# A helical minibinder for a Cytophagales SRPBCC protein

The target was a ligand-binding SRPBCC domain-containing protein from Cytophagales.

Target sequence: MHLLLQTHVNQAPATVWAGFTRNLFNQLSPPFPPVDVVRFDGCLTGDIVHLRLNFLLFRQDWISLITDQQTTPNEIFFIDEGTKLPFFLTYWQHRHRLLTDPAGGTIIADDITFRTPFWLTDYLMYPLMWLQFAYRKPIYRRIFS

Starting binder: MSEEDKKKVARIAELKAQEYALMDRGKEVLREWEEAGGLSDQEKVQAQLADLSFQVIEKLAEVAKLMAEIAASQ

Modelled complex:
Amino acid sequence: MHLLLQTHVNQAPATVWAGFTRNLFNQLSPPFPPVDVVRFDGCLTGDIVHLRLNFLLFRQDWISLITDQQTTPNEIFFIDEGTKLPFFLTYWQHRHRLLTDPAGGTIIADDITFRTPFWLTDYLMYPLMWLQFAYRKPIYRRIFS
Amino acid sequence: MSEEDKKKVARIAELKAQEYALMDRGKEVLREWEEAGGLSDQEKVQAQLADLSFQVIEKLAEVAKLMAEIAASQ
Repeated sequence: MHLLLQTHVNQAPATVWAGFTRNLFNQLSPPFPPVDVVRFDGCLTGDIVHLRLNFLLFRQDWISLITDQQTTPNEIFFIDEGTKLPFFLTYWQHRHRLLTDPAGGTIIADDITFRTPFWLTDYLMYPLMWLQFAYRKPIYRRIFS
Repeated sequence: MSEEDKKKVARIAELKAQEYALMDRGKEVLREWEEAGGLSDQEKVQAQLADLSFQVIEKLAEVAKLMAEIAASQ
């Protein structure tokens, strides 16, 4: 499944990039499940991010490797790829894009590809995954106002 | 297809409809929050979306279980 959400924010790309910190990712946590950031090296190639998801009766680990980071005149991006995924995911790639908006500010794009064990669960997971990332949009606007 | 499998398929269809209804409510909560310029209480919005998300996860878990049972019966 492929998911793309875009959010316009007022701050310039370099300022937005400086704000991609552990504190930001704590604030971007989904409404459910609660997430603990066990490890956050950063957003540079080779960095590791370890999340622990609390499903109330049990916990799941989500470990990502930052596989690429590039800075160009019109885009700053990094890519996280799942190396250890919770049981309901078989594939995860998230390209975080900060695009220069010609009208001013930054377009933050969450460009996601994921798979689950079954094609029907891919289809049914898509709305929930959309909600988790759509929840970020007002938060981005507030933080990078 | 067995009678038991037909009941499981009908239950999956019911769970899909229930998921979509919950997602429509979640979209409305987000739309209202955005229309208020993010000035509404974020903790209240987060709690509403957490409850909806938990209910959806429960329904998806049941769908996955039913699909596995149907596959095992073949």

All the structures and binding outcomes here were computed, and none was measured in an experiment.

## The first helix and the loop

We began with E19A, in the binder's first helix, which was predicted to bind far better. The glutamate had rested on the target's L124; the pose shifted, and the alanine settled against the target's P127. Removing a charge from this greasy surface probably allowed a closer fit. This became the working design.

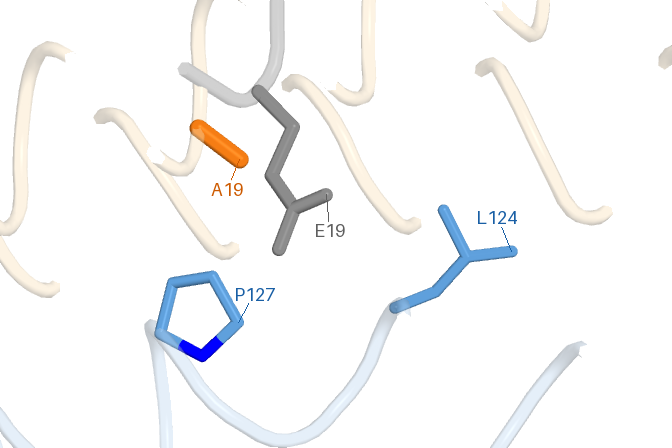
E19A beside the target's L124 and P127, with the old side chain gray, the new one orange and target residues blue. Dashes in these pictures mark polar contacts in a single prediction; some don't hold up in repeat predictions, and the text doesn't count them.

E34D, further along that helix, left predicted binding about the same. The glutamate had formed a salt bridge with the target's K137, and the shorter aspartate paired with its R141 instead. Apparently either partner would do. We kept E34.

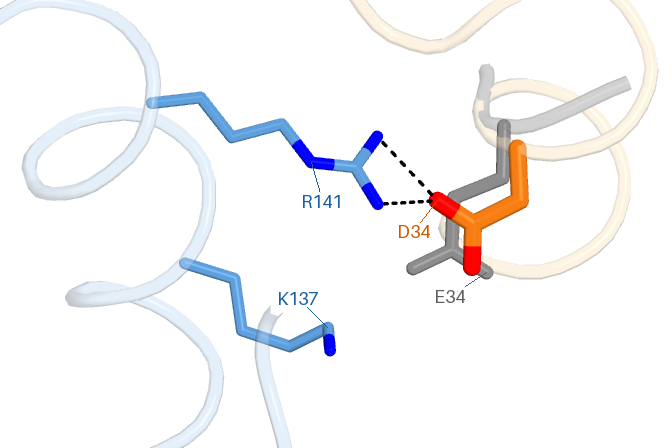
E34D with the target's K137 and R141.

In the binder's loop, G38L also made little difference to the prediction. The glycine had grazed the target's R141, while the leucine found no steady partner, and the neighbouring G37 lost its backbone hydrogen bond to R141. The glycine stayed.

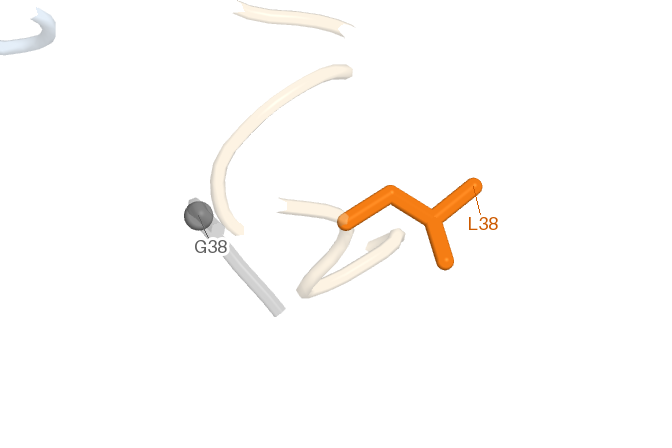
G38L, with the old binder laid onto the new pose and no target residue near enough to draw.

Next door, L39R was predicted to bind about as well as the working design. A glancing contact with the target's R141 and S145 gave way to an equally faint one with its N10. This position seemed peripheral, and we left it alone.

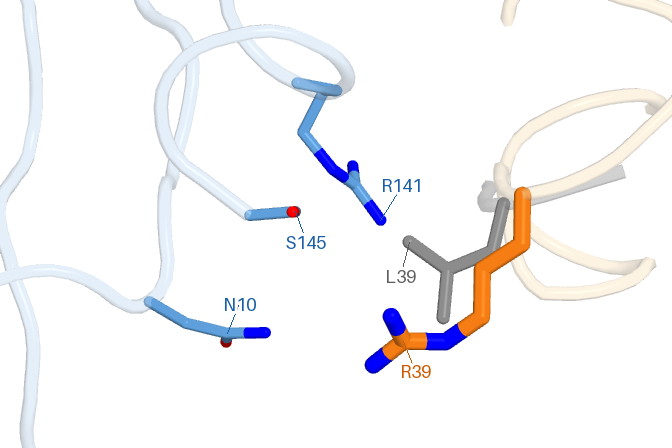
L39R with the target's N10, R141 and S145.

Back in the first helix, G26Y was predicted to bind far worse. The glycine had just brushed the target's W130 and L131. Tyrosine pressed against L131, but the pose moved and the binder's A19 came off the target's P127. There was probably too little room for a ring.

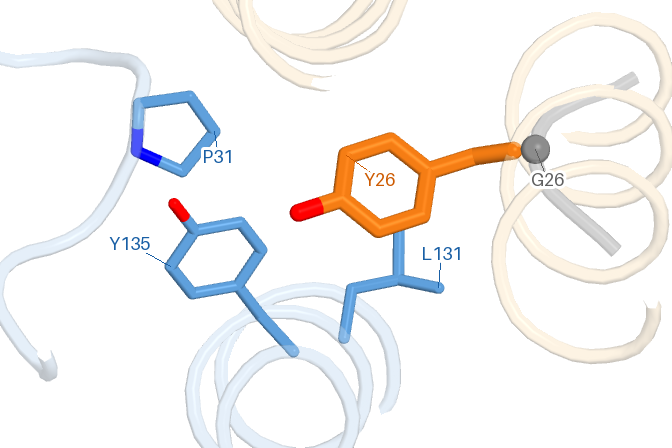
G26Y with the target's P31, L131 and Y135, the old binder laid onto the new pose.

## Across both helices

The design L30F/F54A/L60A was predicted to bind far worse. At position 30, phenylalanine traded the target's W130 for P138, and the binder's E34 lost its salt bridge. In the second helix, A54 let go of the target's P31 and F32, while A60 lost L128 and hardly reached L124. Thinner packing was a plausible cause, but no single replacement could be blamed.

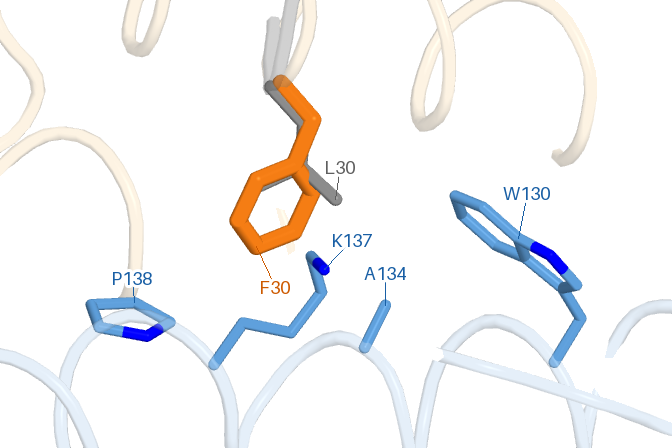
L30F with the target's W130, A134, K137 and P138.

V45A, in the second helix, gave essentially the same predicted binding. Valine and alanine both only skimmed the target's P138, so the extra methyl groups had apparently contributed little. We retained valine.

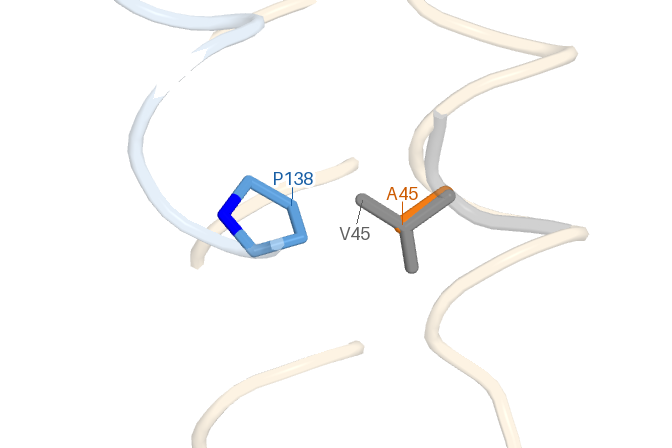
V45A beside the target's P138.

With F54L, the prediction again hardly moved. Phenylalanine had covered the target's P31 and F32, whereas leucine reached only F32. An aromatic ring appeared unnecessary here, though the working design kept it.

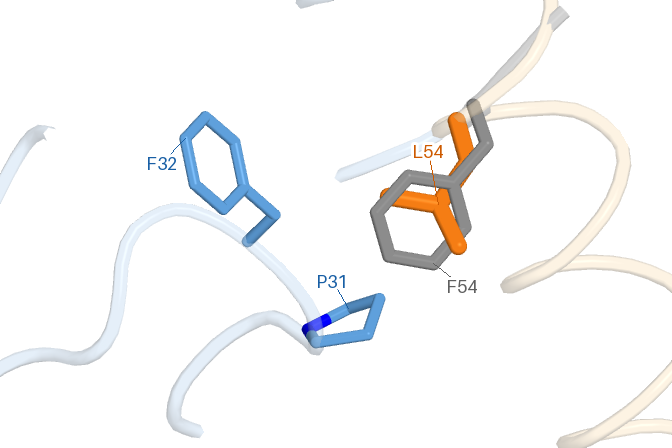
F54L with the target's P31 and F32.

A19G/L22I/E34R, all in the first helix, was predicted to bind far worse. No reliable complex emerged, so there were no new contacts to read. Previously, A19 had sat on the target's P127, L22 had grazed its L131, and E34 had paired with its K137. Glycine might have loosened the helix, or arginine might have repelled the lysine.

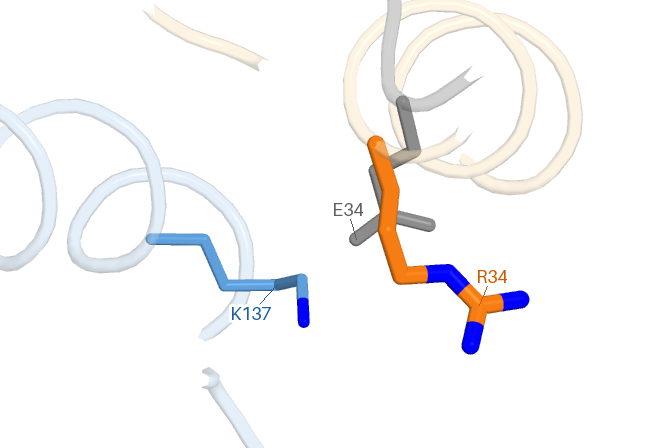
E34R near the target's K137, with the variant laid onto the earlier design's pose.

G26N/L39T/I57V was likewise predicted to bind far worse. Asparagine pushed against the target's L131, threonine in the loop made no lasting contact, and valine in the second helix held the target's F32 but lost L128. The result echoed G26Y and suggested crowding at position 26, although the shortened side chain at 57 could also have mattered.

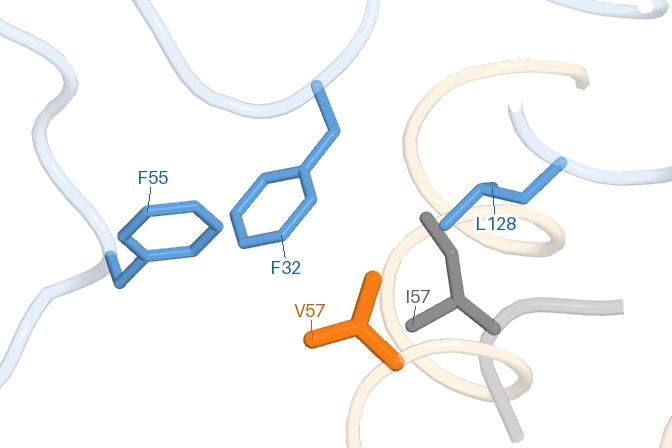
I57V with the target's F32, F55 and L128.

For L49F/F54M/I57L, all in the second helix, the prediction was worse binding. L49 had rested on the target's Y135, and phenylalanine added W130, L131 and A134. Meanwhile, the binder's L30 lost A134, and M54 and L57 each kept only the target's F32. The new ring may simply have displaced packing that was already useful.

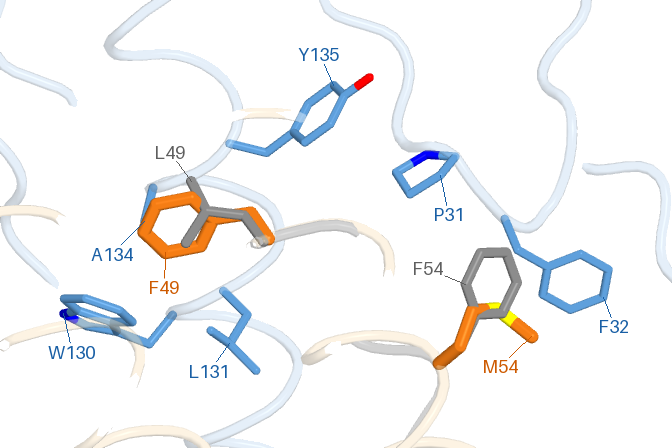
L49F and F54M with the target's P31, F32, W130, L131, A134 and Y135.

Then came K16A/Q46M/V63Q, which was predicted to bind better. In the first helix, alanine gave up the lysine's hydrogen bond to the target's Y123 and most of its packing. In the second, methionine kept the glutamine's contacts with the target's Y135 and P138 and added I139, while Q63 stayed on L124. The binder's I12 and M67 also reached that leucine, and its L60 gained the target's M125.

A flexible, nonpolar methionine plausibly suited its hydrophobic neighbours, but the credit belonged to the three replacements together. This became the working design.

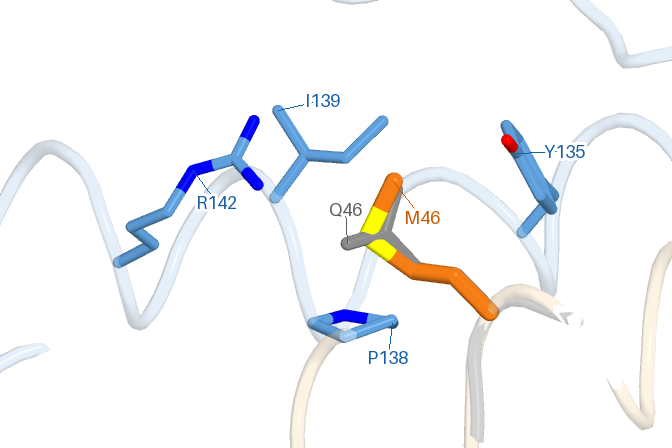
Q46M with the target's Y135, P138, I139 and R142.

## Around the target's A134, Y135 and K137

On that new background, L30F/E34N/L39K was predicted to bind far worse, with no dependable pose. L30 had lain against the target's A134 and K137, E34 had paired with K137, and L39 had been marginal. Added bulk, a lost acid and a new positive charge near this basic patch were all possible causes.

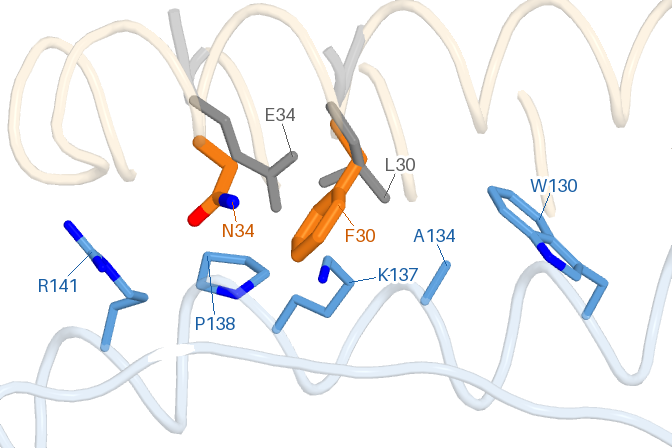
L30F and E34N with the target's W130, A134, K137, P138 and R141, the variant laid onto the earlier design's pose.

A16F/L49Y/F54W was predicted to bind far worse too. F16 leaned on the target's Y123 and L124, which alanine had only grazed. Y49 spread from the target's Y135 onto W130, L131 and A134, and W54 kept F32 but lost P31. The binder's I12, Y20 and L30 each lost a contact, suggesting that the larger rings crowded their neighbours.

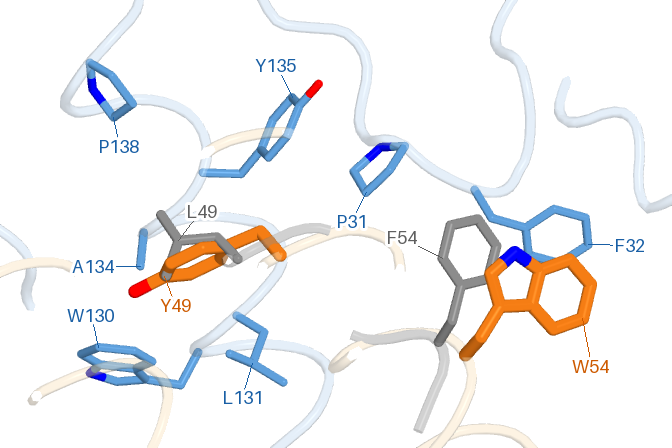
L49Y and F54W with the target's P31, F32, W130, L131, A134, Y135 and P138.

L49R alone was predicted to bind far worse, and the complex could not be placed with confidence. Leucine had nestled against the target's Y135, in largely nonpolar surroundings. A long, charged side chain probably fitted poorly there.

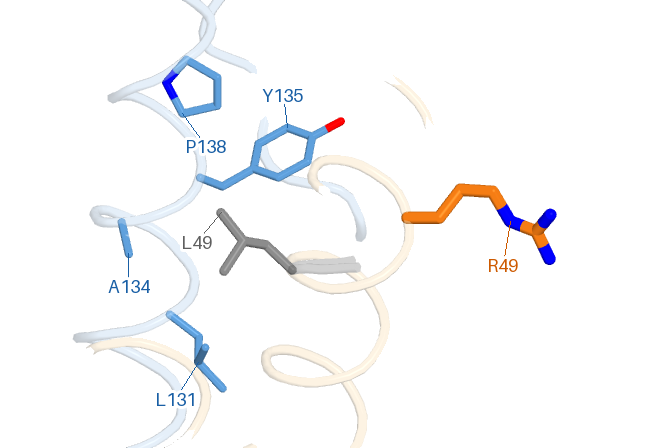
L49R with the target's L131, A134, Y135 and P138, the variant laid onto the earlier design's pose.

## Along the target's hydrophobic face

L39A/L52F/F54Y brought no real change in predicted binding. A39 still grazed the target's R141, and F52, in the second helix, took over the leucine's contact with its L131. Y54 preserved the packing on the target's P31 and F32 and added a hydrogen bond to the P31 backbone. With no net gain, we kept the working design.

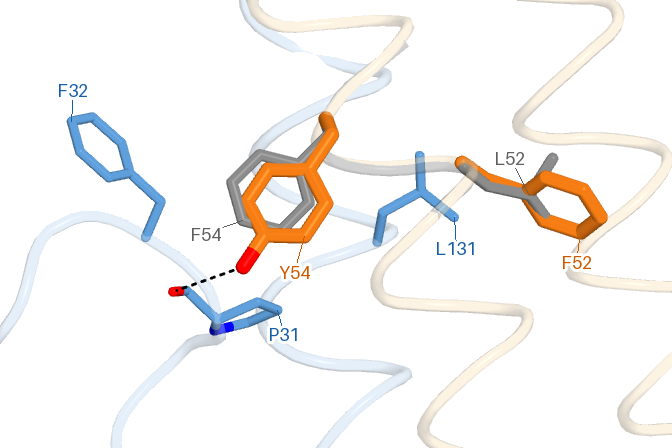
F54Y and L52F with the target's P31, F32 and L131.

K27Q/F54A/Q63I was also predicted to bind about the same and was set aside. Q27 stayed on the target's W130 and I63 on its L124, while A54 lost its hold on P31 and F32. Elsewhere, some packing disappeared and the binder's S53 gained a hydrogen bond to the target's Q132. F54 thus looked dispensable, pointing suspicion for the earlier L30F/F54A/L60A result toward positions 30 and 60.

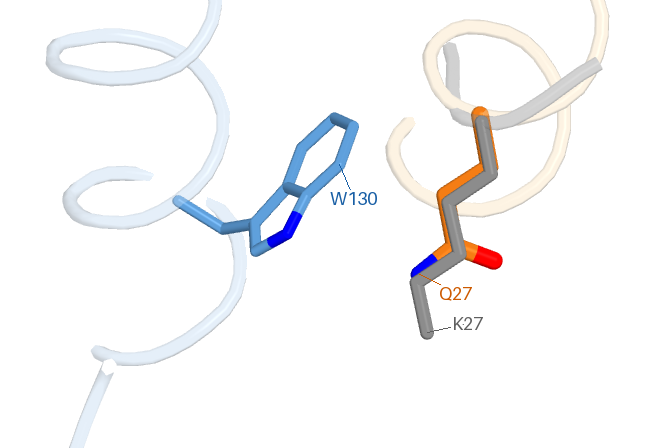
K27Q beside the target's W130.

L30K/L60T/M67V was predicted to bind far worse and yielded no trustworthy pose. Lysine replaced a leucine next to the target's own K137. Threonine replaced one spanning the target's L124, M125 and L128, and valine shortened a side chain that had reached its T121 and L124. Charge repulsion or lost hydrophobic cover could each have contributed.

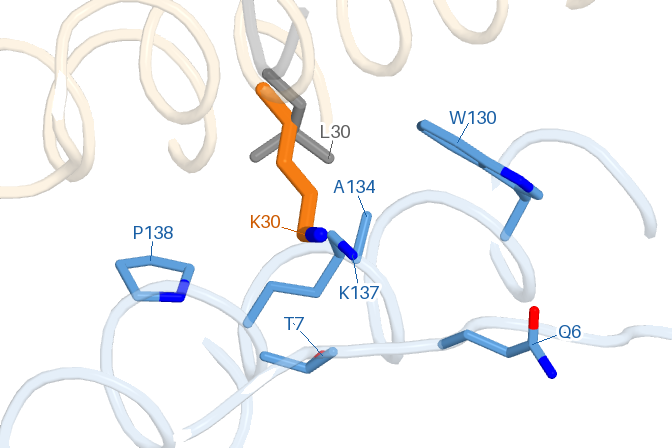
L30K with the target's Q6, T7, W130, A134, K137 and P138, the variant laid onto the earlier design's pose.

M23A, in the first helix, left predicted binding roughly unchanged. Methionine had touched the target's Y126, P127 and W130, and alanine kept only P127. The contacts did not explain why that loss cost so little. We retained methionine.

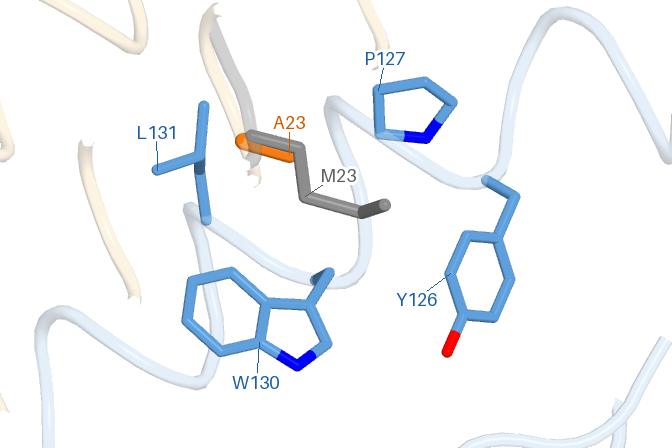
M23A with the target's Y126, P127, W130 and L131.

## The whole interface

The best design overall carried K16A/E19A/Q46M/V63Q. It had a confidently modelled interface and was predicted to bind far better than the starting binder.

Final binder: MSEEDKKKVARIAELAAQAYALMDRGKEVLREWEEAGGLSDQEKVMAQLADLSFQVIEKLAEQAKLMAEIAASQ

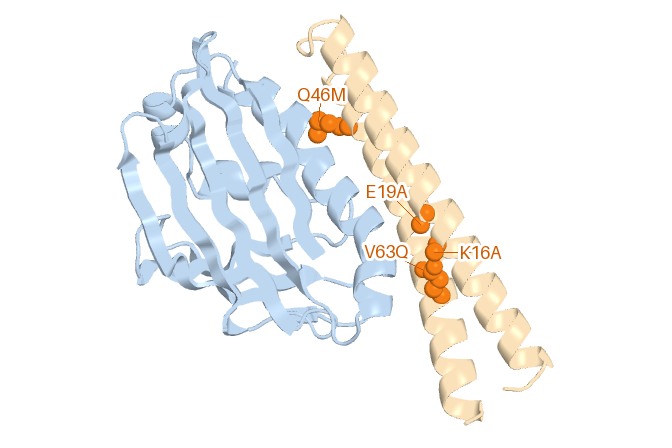
The final complex, with the target pale blue, the binder pale orange and side chains that differ from the start as orange spheres.

So what did this target want? The predictions favored a close, mostly nonpolar fit along its helical surface from Y123 to I139. The clearest preferences in the binder were alanine over glutamate at 19, against the target's P127; glycine at 26, leaving room for its L131; and leucine at 49, on its Y135. A16, M46 and Q63 were favored as a set.

The binder's L30, I57 and L60 also appeared to carry the interface as medium-sized hydrophobic side chains, though they were changed only in combinations. Its Y20, on the target's Y123, and W33, on K137, P138 and R141, made extensive contacts but were never varied. At binder position 34, either acid suited the target's K137 and R141, while positions 23, 38, 39, 45 and 54 tolerated change.

The predictions argued against bulk at 26 and arginine at 49. More tentatively, they disfavored rings at 30 or 49, smaller side chains at 60, and positive charge facing the target's K137.